The site on the twitching motility protein PilT poses a mixed chemical problem. A helix presents a small nonpolar patch of alanine and methionine, with basic side chains at one end, acidic ones at the other and exposed loop backbone nearby. A nanobody has to cover that patch while finding partners for the polar groups it buries.

Target sequence: MVQILAGEKGVGKTKRLIAMANEASKEAKGCVVFIDDDNSRMYDLHYSVRFVDTPKFIMESPQVFKGFVCGILSQNNDIEKVYIDGLNYIMEKINNSEFTEFICQLNDISKETETDFTMIISRKQEELPSEIHPYIIS

Starting nanobody: EVQLQASGGGLVQPGGSLRLSCAASGILVSRVIMSWYRQAPGKQREVVATITSSGQTYYQDSVEGRFTISRDMAKNTVYLQMNSLKPEDTAVYFCNALTVRGGAIEYWGQGTQVTVSS

Folding the sequences together gives this model.
């Protein structure tokens, strides 16, 4: 399934995502992955969580990022949960229609690979398209 | 059925203290991520404090050192001890439970009002 932590910067989303990843790593039968462009997050993650640092060129477009995620999943069939932060560069470059398409494409990947995605989107829930509101958690 | 019952809000002067309680039924607070959220008028709901199933705690920067999240497993209850309260802590406070087993499932309690004013 796809889930979104929505809200402006400073509402505690990063610490919540880290808590979710660490909790999941203790219960998971497969691999838990944490994707971020800020590798200082490694200090707060449980050692069993695989941290993936994203270079700047991966965050240039939603299609490049999607290909990167698919590459990670194709390499390791044991990945069951993916936690994603650092999407601000992508989000600043796309409109609501492109964002909706990106989330729908990740949802299709989630179903096909039986992988759960949880991601931070630095927008208020009210500012996001109504089509993606069912994916939002707090 | 999962139910979360938040209580302990009230009116307090700046510098005062309150203790919020969240009694849970239908889940064990020892097996889920428990969080306190707050929402002030005209603002987004925000995470204030979190305690994981292992007892790891996380705090919002603005409350760290003043607020303490804790739990009593025998009573299946989570607490938020709020010290050195400021007018900007005025909000409705909500208890939240999150499980990540099989998929993220979230449960909310009803809010309790905290008002800090002279």
């Amino acid at each position: 399934m796809v889930q979104i932590l929505a809200g402006e910067k400073g509402v505690g989303k990063t610490k919540r995502l880290i808590a979710m990843a660490n909790e999941a790593s203790k219960e998971a039968k497969g691999c838990v992955v944490f994707i971020d462009d800020d590798n200082s997050r490694m200090y707060d993650l449980h050692y069993s969580v695989r941290f993936v640092d994203t270079p700047k060129f991966i965050m240039e477009s939603p299609q490049v990022f999607k290909g990167f995620v698919c590459g990670i999943l194709s390499q390791n069939n044991d990945i069951e949960k993916v936690y994603i932060d650092g999407l601000n560069y992508i989000m600043e470059k796309i409109n609501n229609s492109e964002f909706t398409e990106f989330i729908c494409q990740l949802n299709d990947i989630s179903k096909e690979t039986e992988t759960d995605f949880t991601m931070i989107i630095s927008r208020k829930q009210e500012e996001l398209p109504s089509e993606i509101h069912p994916y939002i958690i707090s | 059925e999962v139910q979360l019952q938040a209580s302990g809000g009230g009116l307090v002067q700046p510098g005062g203290s309150l203790r919020l309680s969240c009694a849970a039924s239908g889940i064990l607070v020892s097996r889920v991520i428990m969080s306190w959220y707050r929402q002030a008028p005209g603002k987004q709901r925000e995470v204030v404090a979190t305690i994981t199933s292992s007892g790891q705690t996380y705090y919002q920067d603005s409350v760290e050192g003043r607020f303490t999240i804790s739990r009593d497993m025998a009573k299946n209850t989570v607490y938020l001890q709020m010290n050195s309260l400021k007018p900007e802590d005025t909000a409705v406070y909500f208890c939240n439970a999150l499980t990540v087993r099989g998929g993220a499932i979230e449960y909310w309690g009803q809010g309790t009002q905290v008002t800090v004013s002279s």

All structures and binding changes here are computed from a model's assessment of each interface, not measured. Numbering is sequential along each chain, with no antibody scheme, and each mutant is compared with the parent, meaning the best design so far.

In the starting model, binder I33, L98 and V100 cover target M20. Target R16 takes hydrogen bonds from binder S35, Y37 and N96 and a salt bridge from E106. Binder S53 and Y58 hydrogen bond to target E23 and N22 respectively, while the framework reaches target E8, V11 and K15.

The first mutant, V to R at position 100 with G to R at position 102, is a far poorer predicted binder. In the parent's CDR3, V100 rests against target M20, E23 and A24 and bonds through its backbone to target K81, which G102 just grazes. The mutant cannot be placed reliably. Two long cations may fit badly beside a nonpolar patch and a lysine, though their effects are not separated.

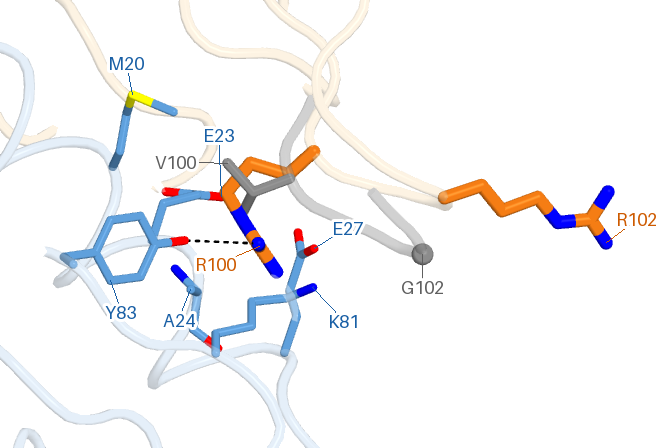
V to R at position 100 and G to R at position 102 near target M20, E23 and K81, with old side chains gray, new ones orange and target residues blue. Here and below, any dashes link polar atoms that lie close in one sampled model; the text follows the consensus of the predictions, so the two can differ.

Changing T to S at position 50 and L to I at position 98 makes the modelled interface deteriorate sharply. T50, in CDR2, only brushes target A19, whereas L98, in CDR3, lies against target M20. No dependable binding geometry emerges. Moving the leucine's branch closer to the backbone could spoil its fit, but the serine may contribute too.

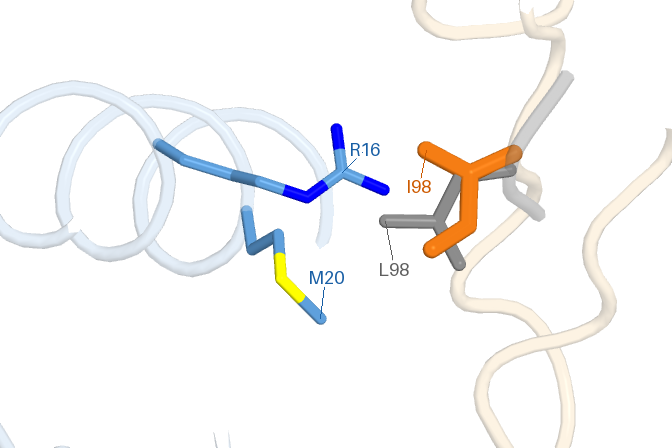
L to I at position 98, with target R16 and M20.

With T to S at position 99 and R to K at position 101, the mutant comes out ahead in the prediction. Binder position 99 has no persistent target contact before or after. Binder R101 lies along target E27 and forms a salt bridge, while the lysine hardly reaches it, so the contacts do not explain the gain. Both CDR3 edits are carried forward.

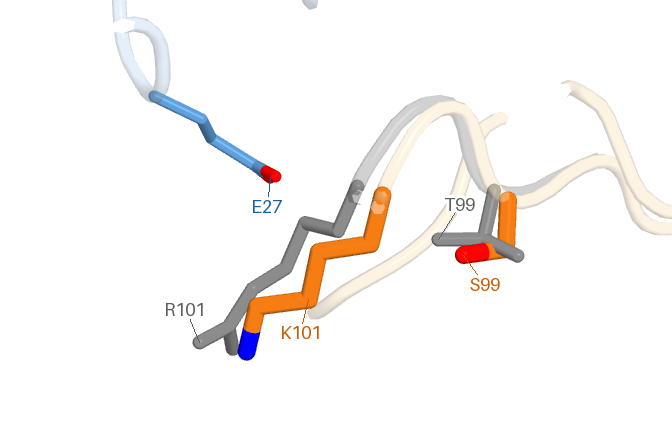
R to K at position 101 and T to S at position 99, with target E27.

Next come Q to L at position 56, L to M at position 98 and A to F at position 104, and predicted affinity decreases greatly. The parent's Q56 skims target N22, its L98 meets target M20, and its A104 backbone bonds to target Q3. The mutant's placement is uncertain. All three replacements are hydrophobic, which suggests that greasiness alone cannot substitute for shape.

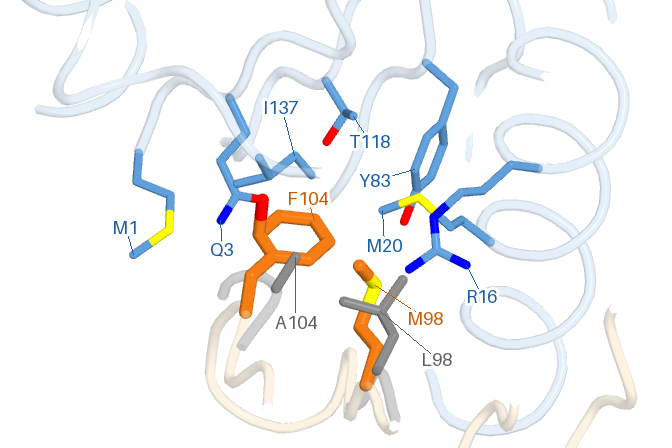
A to F at position 104 and L to M at position 98, among target M1, Q3, R16 and M20.

The pairing of G to I at position 103 and I to T at position 105 is predicted to be beneficial. The glycine lightly touches target M1, Q3 and D116, and the isoleucine settles against M1. Binder position 105 has no lasting contact either way, and binder Y58 loses its contact with target I18. Either the new packing or a more polar residue at 105 could account for the gain. Both edits enter the parent.

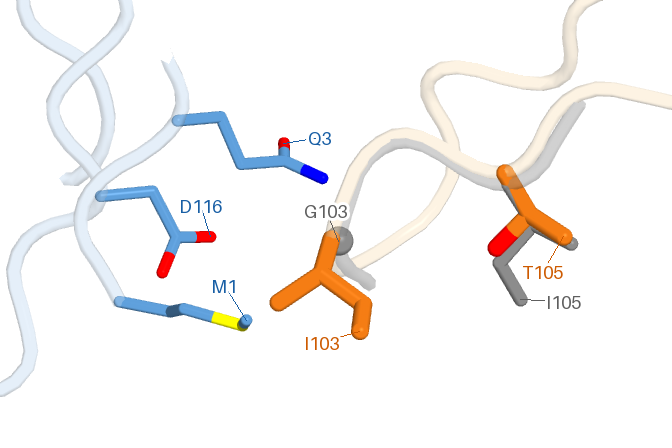
G to I at position 103 and I to T at position 105, with target M1, Q3 and D116.

A mutant carrying A to V at position 104 and E to H at position 106 falls far behind in the prediction. In the parent, E106 forms a salt bridge with target R16, contacts target I137 and S138, and bonds to the S138 backbone. The model finds no convincing arrangement for the mutant. Losing the negative charge is a plausible cause, although valine might also disturb the backbone bond from position 104 to target Q3.

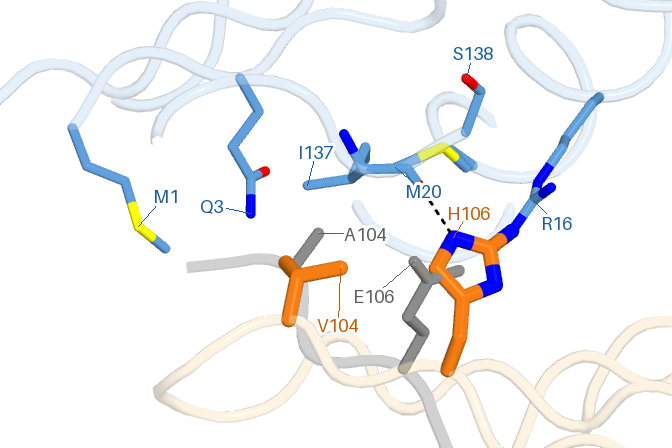
E to H at position 106 and A to V at position 104, near target Q3, R16, I137 and S138.

Editing S to Q at position 54 and G to K at position 102 gives a poorer predicted binder. The glutamine leans on target K26, which the serine only approaches, and the lysine keeps the glycine's backbone bond to target K81. Elsewhere, binder Y58 regains target I18 and binder E106 adds a bond to target S138, but binder Q44 loses one to target E8. More contact is no guarantee of improvement, and placing one lysine near another may carry a cost.

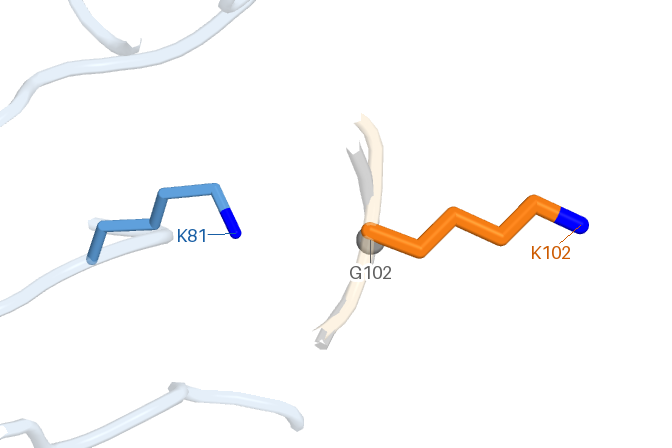
G to K at position 102, with target K81.

Together, V to R at position 100, I to L at position 103 and E to Q at position 106 are predicted to be strongly deleterious. They alter the residues facing target M20, M1 and R16 respectively, and no trustworthy complex results. Glutamine can hydrogen bond but cannot supply glutamate's salt bridge, and arginine again replaces a compact nonpolar side chain. Either could explain the loss.

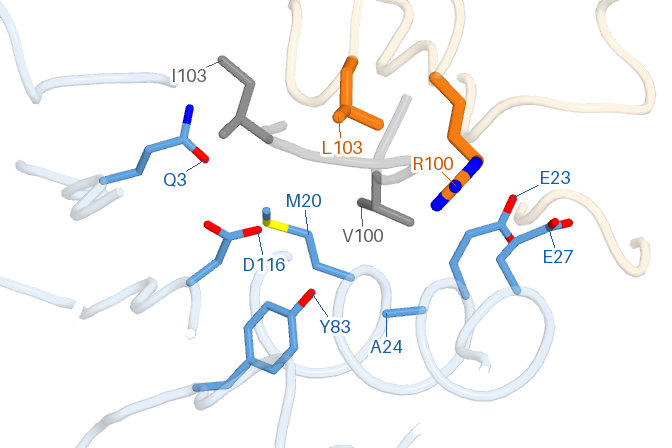
V to R at position 100 and I to L at position 103, laid onto the parent's pose near target Q3, M20, E23 and A24.

The modelled interface deteriorates badly with S to T at position 35, Y to I at position 58 and L to F at position 98. In the parent, S35 is at the edge of target R16, Y58 covers target A19 and bonds to N22, and L98 sits on target M20. The new contacts cannot be read with confidence. Isoleucine lacks the tyrosine hydroxyl, and the other two edits add bulk where there may be little room.

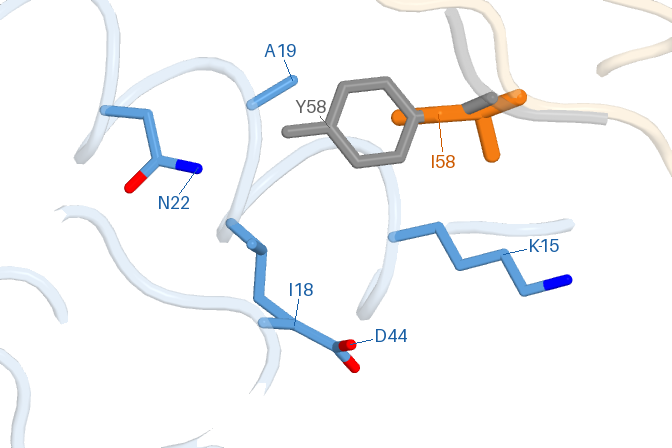
Y to I at position 58, with target K15, I18, A19 and N22.

For R to K at position 31, N to G at position 96 and I to K at position 103, predicted affinity drops steeply. Binder position 31, in CDR1, stays in marginal contact with target E23, and K103 still lies against target M1, but glycine gives up the N96 hydrogen bond to target R16. Binder Y37 also loses its bond to the target S138 backbone, and contacts with target G12 and I137 go. Binder T52 and Y58 gain packing along the helix, apparently too little to offset a weakened network around R16.

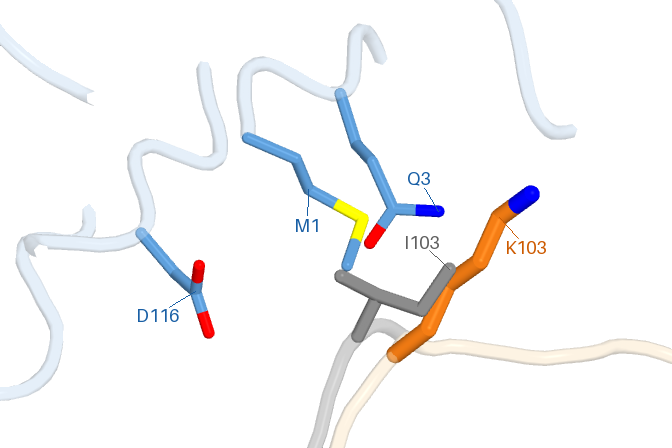
I to K at position 103, with target M1, Q3 and D116.

Combining R to K at position 31, T to I at position 52 and I to G at position 103 yields a much better predicted binder. In CDR2, T52 only grazes target A19 and E23, whereas I52 fits against A19 and N22. Binder K31 remains peripheral, and the restored G103 returns to light contact with target M1, Q3 and D116. Binder Q44 loses a bond to target E8, and binder E106 loses contact with target I137. Better nonpolar coverage of A19 is the likeliest explanation, though no mutant isolates it. This becomes the parent.

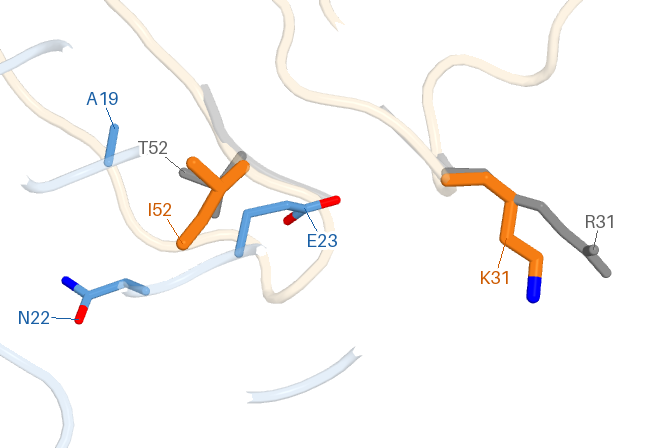
T to I at position 52 and R to K at position 31, with target A19, N22 and E23.

The mutant with I to L at position 52, L to F at position 98 and V to P at position 100 comes out far behind in the prediction. The parent's residues follow the target helix across A19, M20, N22, E23 and A24, and their replacements leave the binding mode unresolved. Each changes shape while staying nonpolar. Proline also restricts the backbone, possibly upsetting the bond to target K81.

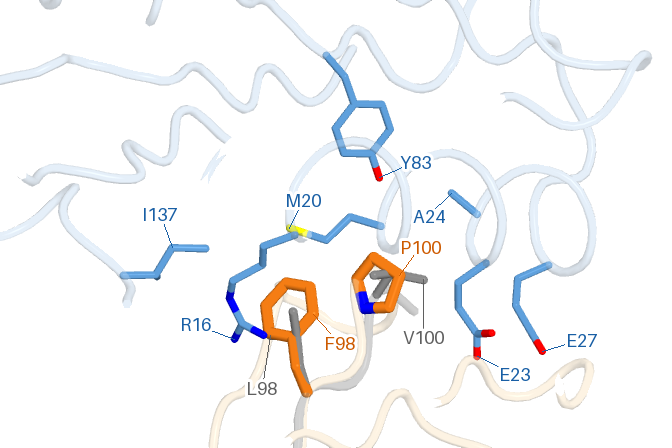
V to P at position 100 and L to F at position 98, laid onto the parent's pose near target R16, M20, E23 and A24.

Predicted affinity decreases with N to I at position 96 and G to D at position 102. Neither new residue holds a steady contact, so their predecessors' bonds to target R16 and K81 disappear. Binder V47, Q60 and E64 pick up contacts with target R16, G10 and K15 respectively, without making up the difference. Notably, the aspartate forms no salt bridge with target K81, a reminder that opposite charges also need suitable geometry.

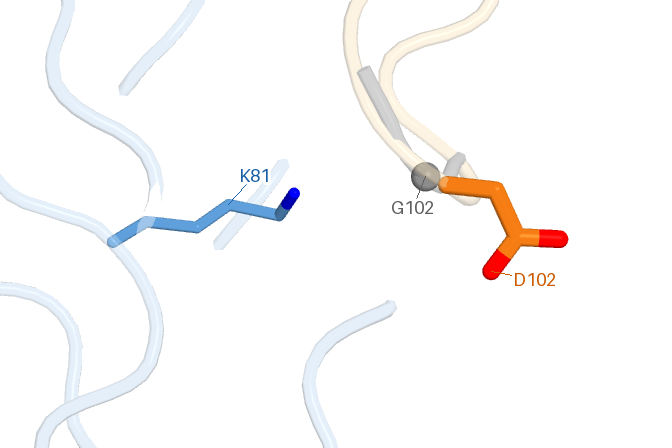
G to D at position 102, with target K81.

Changing S to D at position 53 and E to L at position 106 is predicted to be highly deleterious. The parent's S53 bonds to target E23 through both backbone and side chain, while its E106 links target R16 and S138. The mutant has no reliable placement, but both edits look chemically unfavorable: one sets an acid beside an acid, and the other removes an arginine's counter-charge.

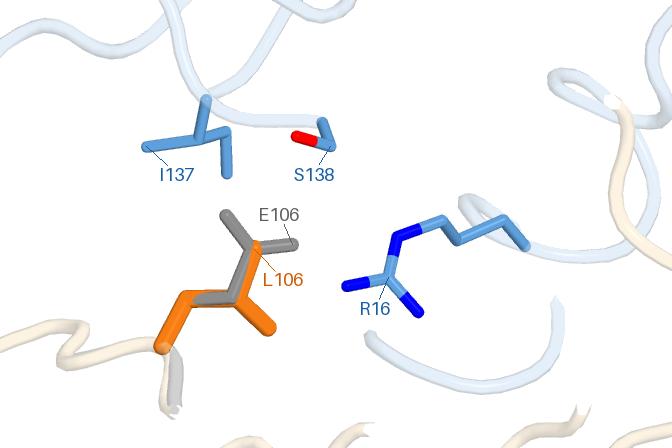
E to L at position 106, laid onto the parent's pose with target R16, I137 and S138.

With V to A at position 32, S to A at position 53 and L to D at position 98, the modelled interface deteriorates severely. Binder V32 has only a glancing contact with target E23, S53 hydrogen bonds to it, and L98 covers target M20. The model cannot settle on a complex. Removing the serine hydroxyl and putting a charge against methionine are both reasonable suspects.

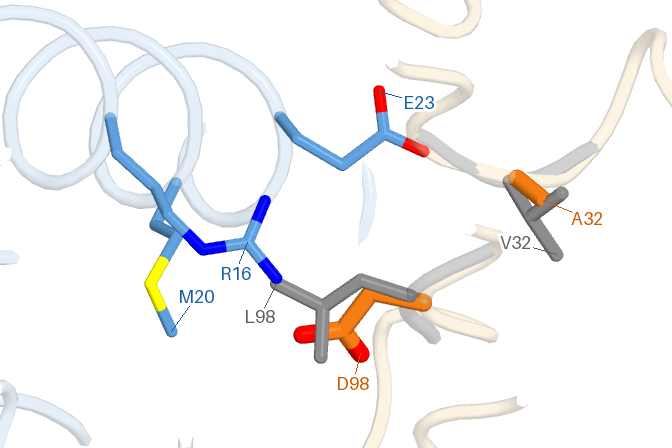
L to D at position 98 and V to A at position 32, with target R16, M20 and E23.

The best design overall carries R to K at position 31, T to I at position 52, T to S at position 99, R to K at position 101 and I to T at position 105, with position 103 back at glycine. It is a far better predicted binder than the start, and its interface is modelled with confidence.

Final sequence: EVQLQASGGGLVQPGGSLRLSCAASGILVSKVIMSWYRQAPGKQREVVATIISSGQTYYQDSVEGRFTISRDMAKNTVYLQMNSLKPEDTAVYFCNALSVKGGATEYWGQGTQVTVSS

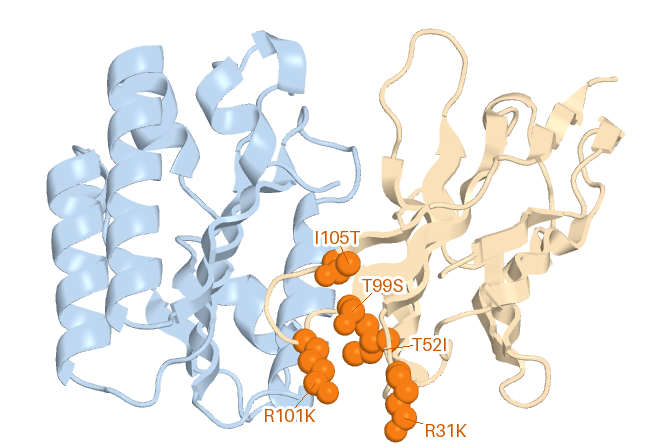
The whole final complex, with the target pale blue, the binder pale orange and side chains that differ from the start as orange spheres.

The predictions favor a binder that covers the target helix with closely fitting side chains: I52 and Y58 over target A19 and N22, I33 and L98 over target M20, and a compact V100 beside target E23 and A24. They also favor keeping the polar partners, namely binder E106, N96 and Y37 for target R16, a small hydroxyl at position 53 for target E23, and binder D61 for target K15. Backbone bonds from CDR3 to target K81 and Q3, and from framework V47 to target V11, complete the modelled interface.

The edits to avoid, by these predictions, are reshaping or charging binder L98, putting arginine or proline at 100, charging 102, removing the acid at 106, and replacing S53 or N96. Each occurs alongside other edits, so these are recurring patterns rather than isolated effects. Binder positions 31, 99, 101 and 105, which make little or no contact in the best design, appear to offer more freedom.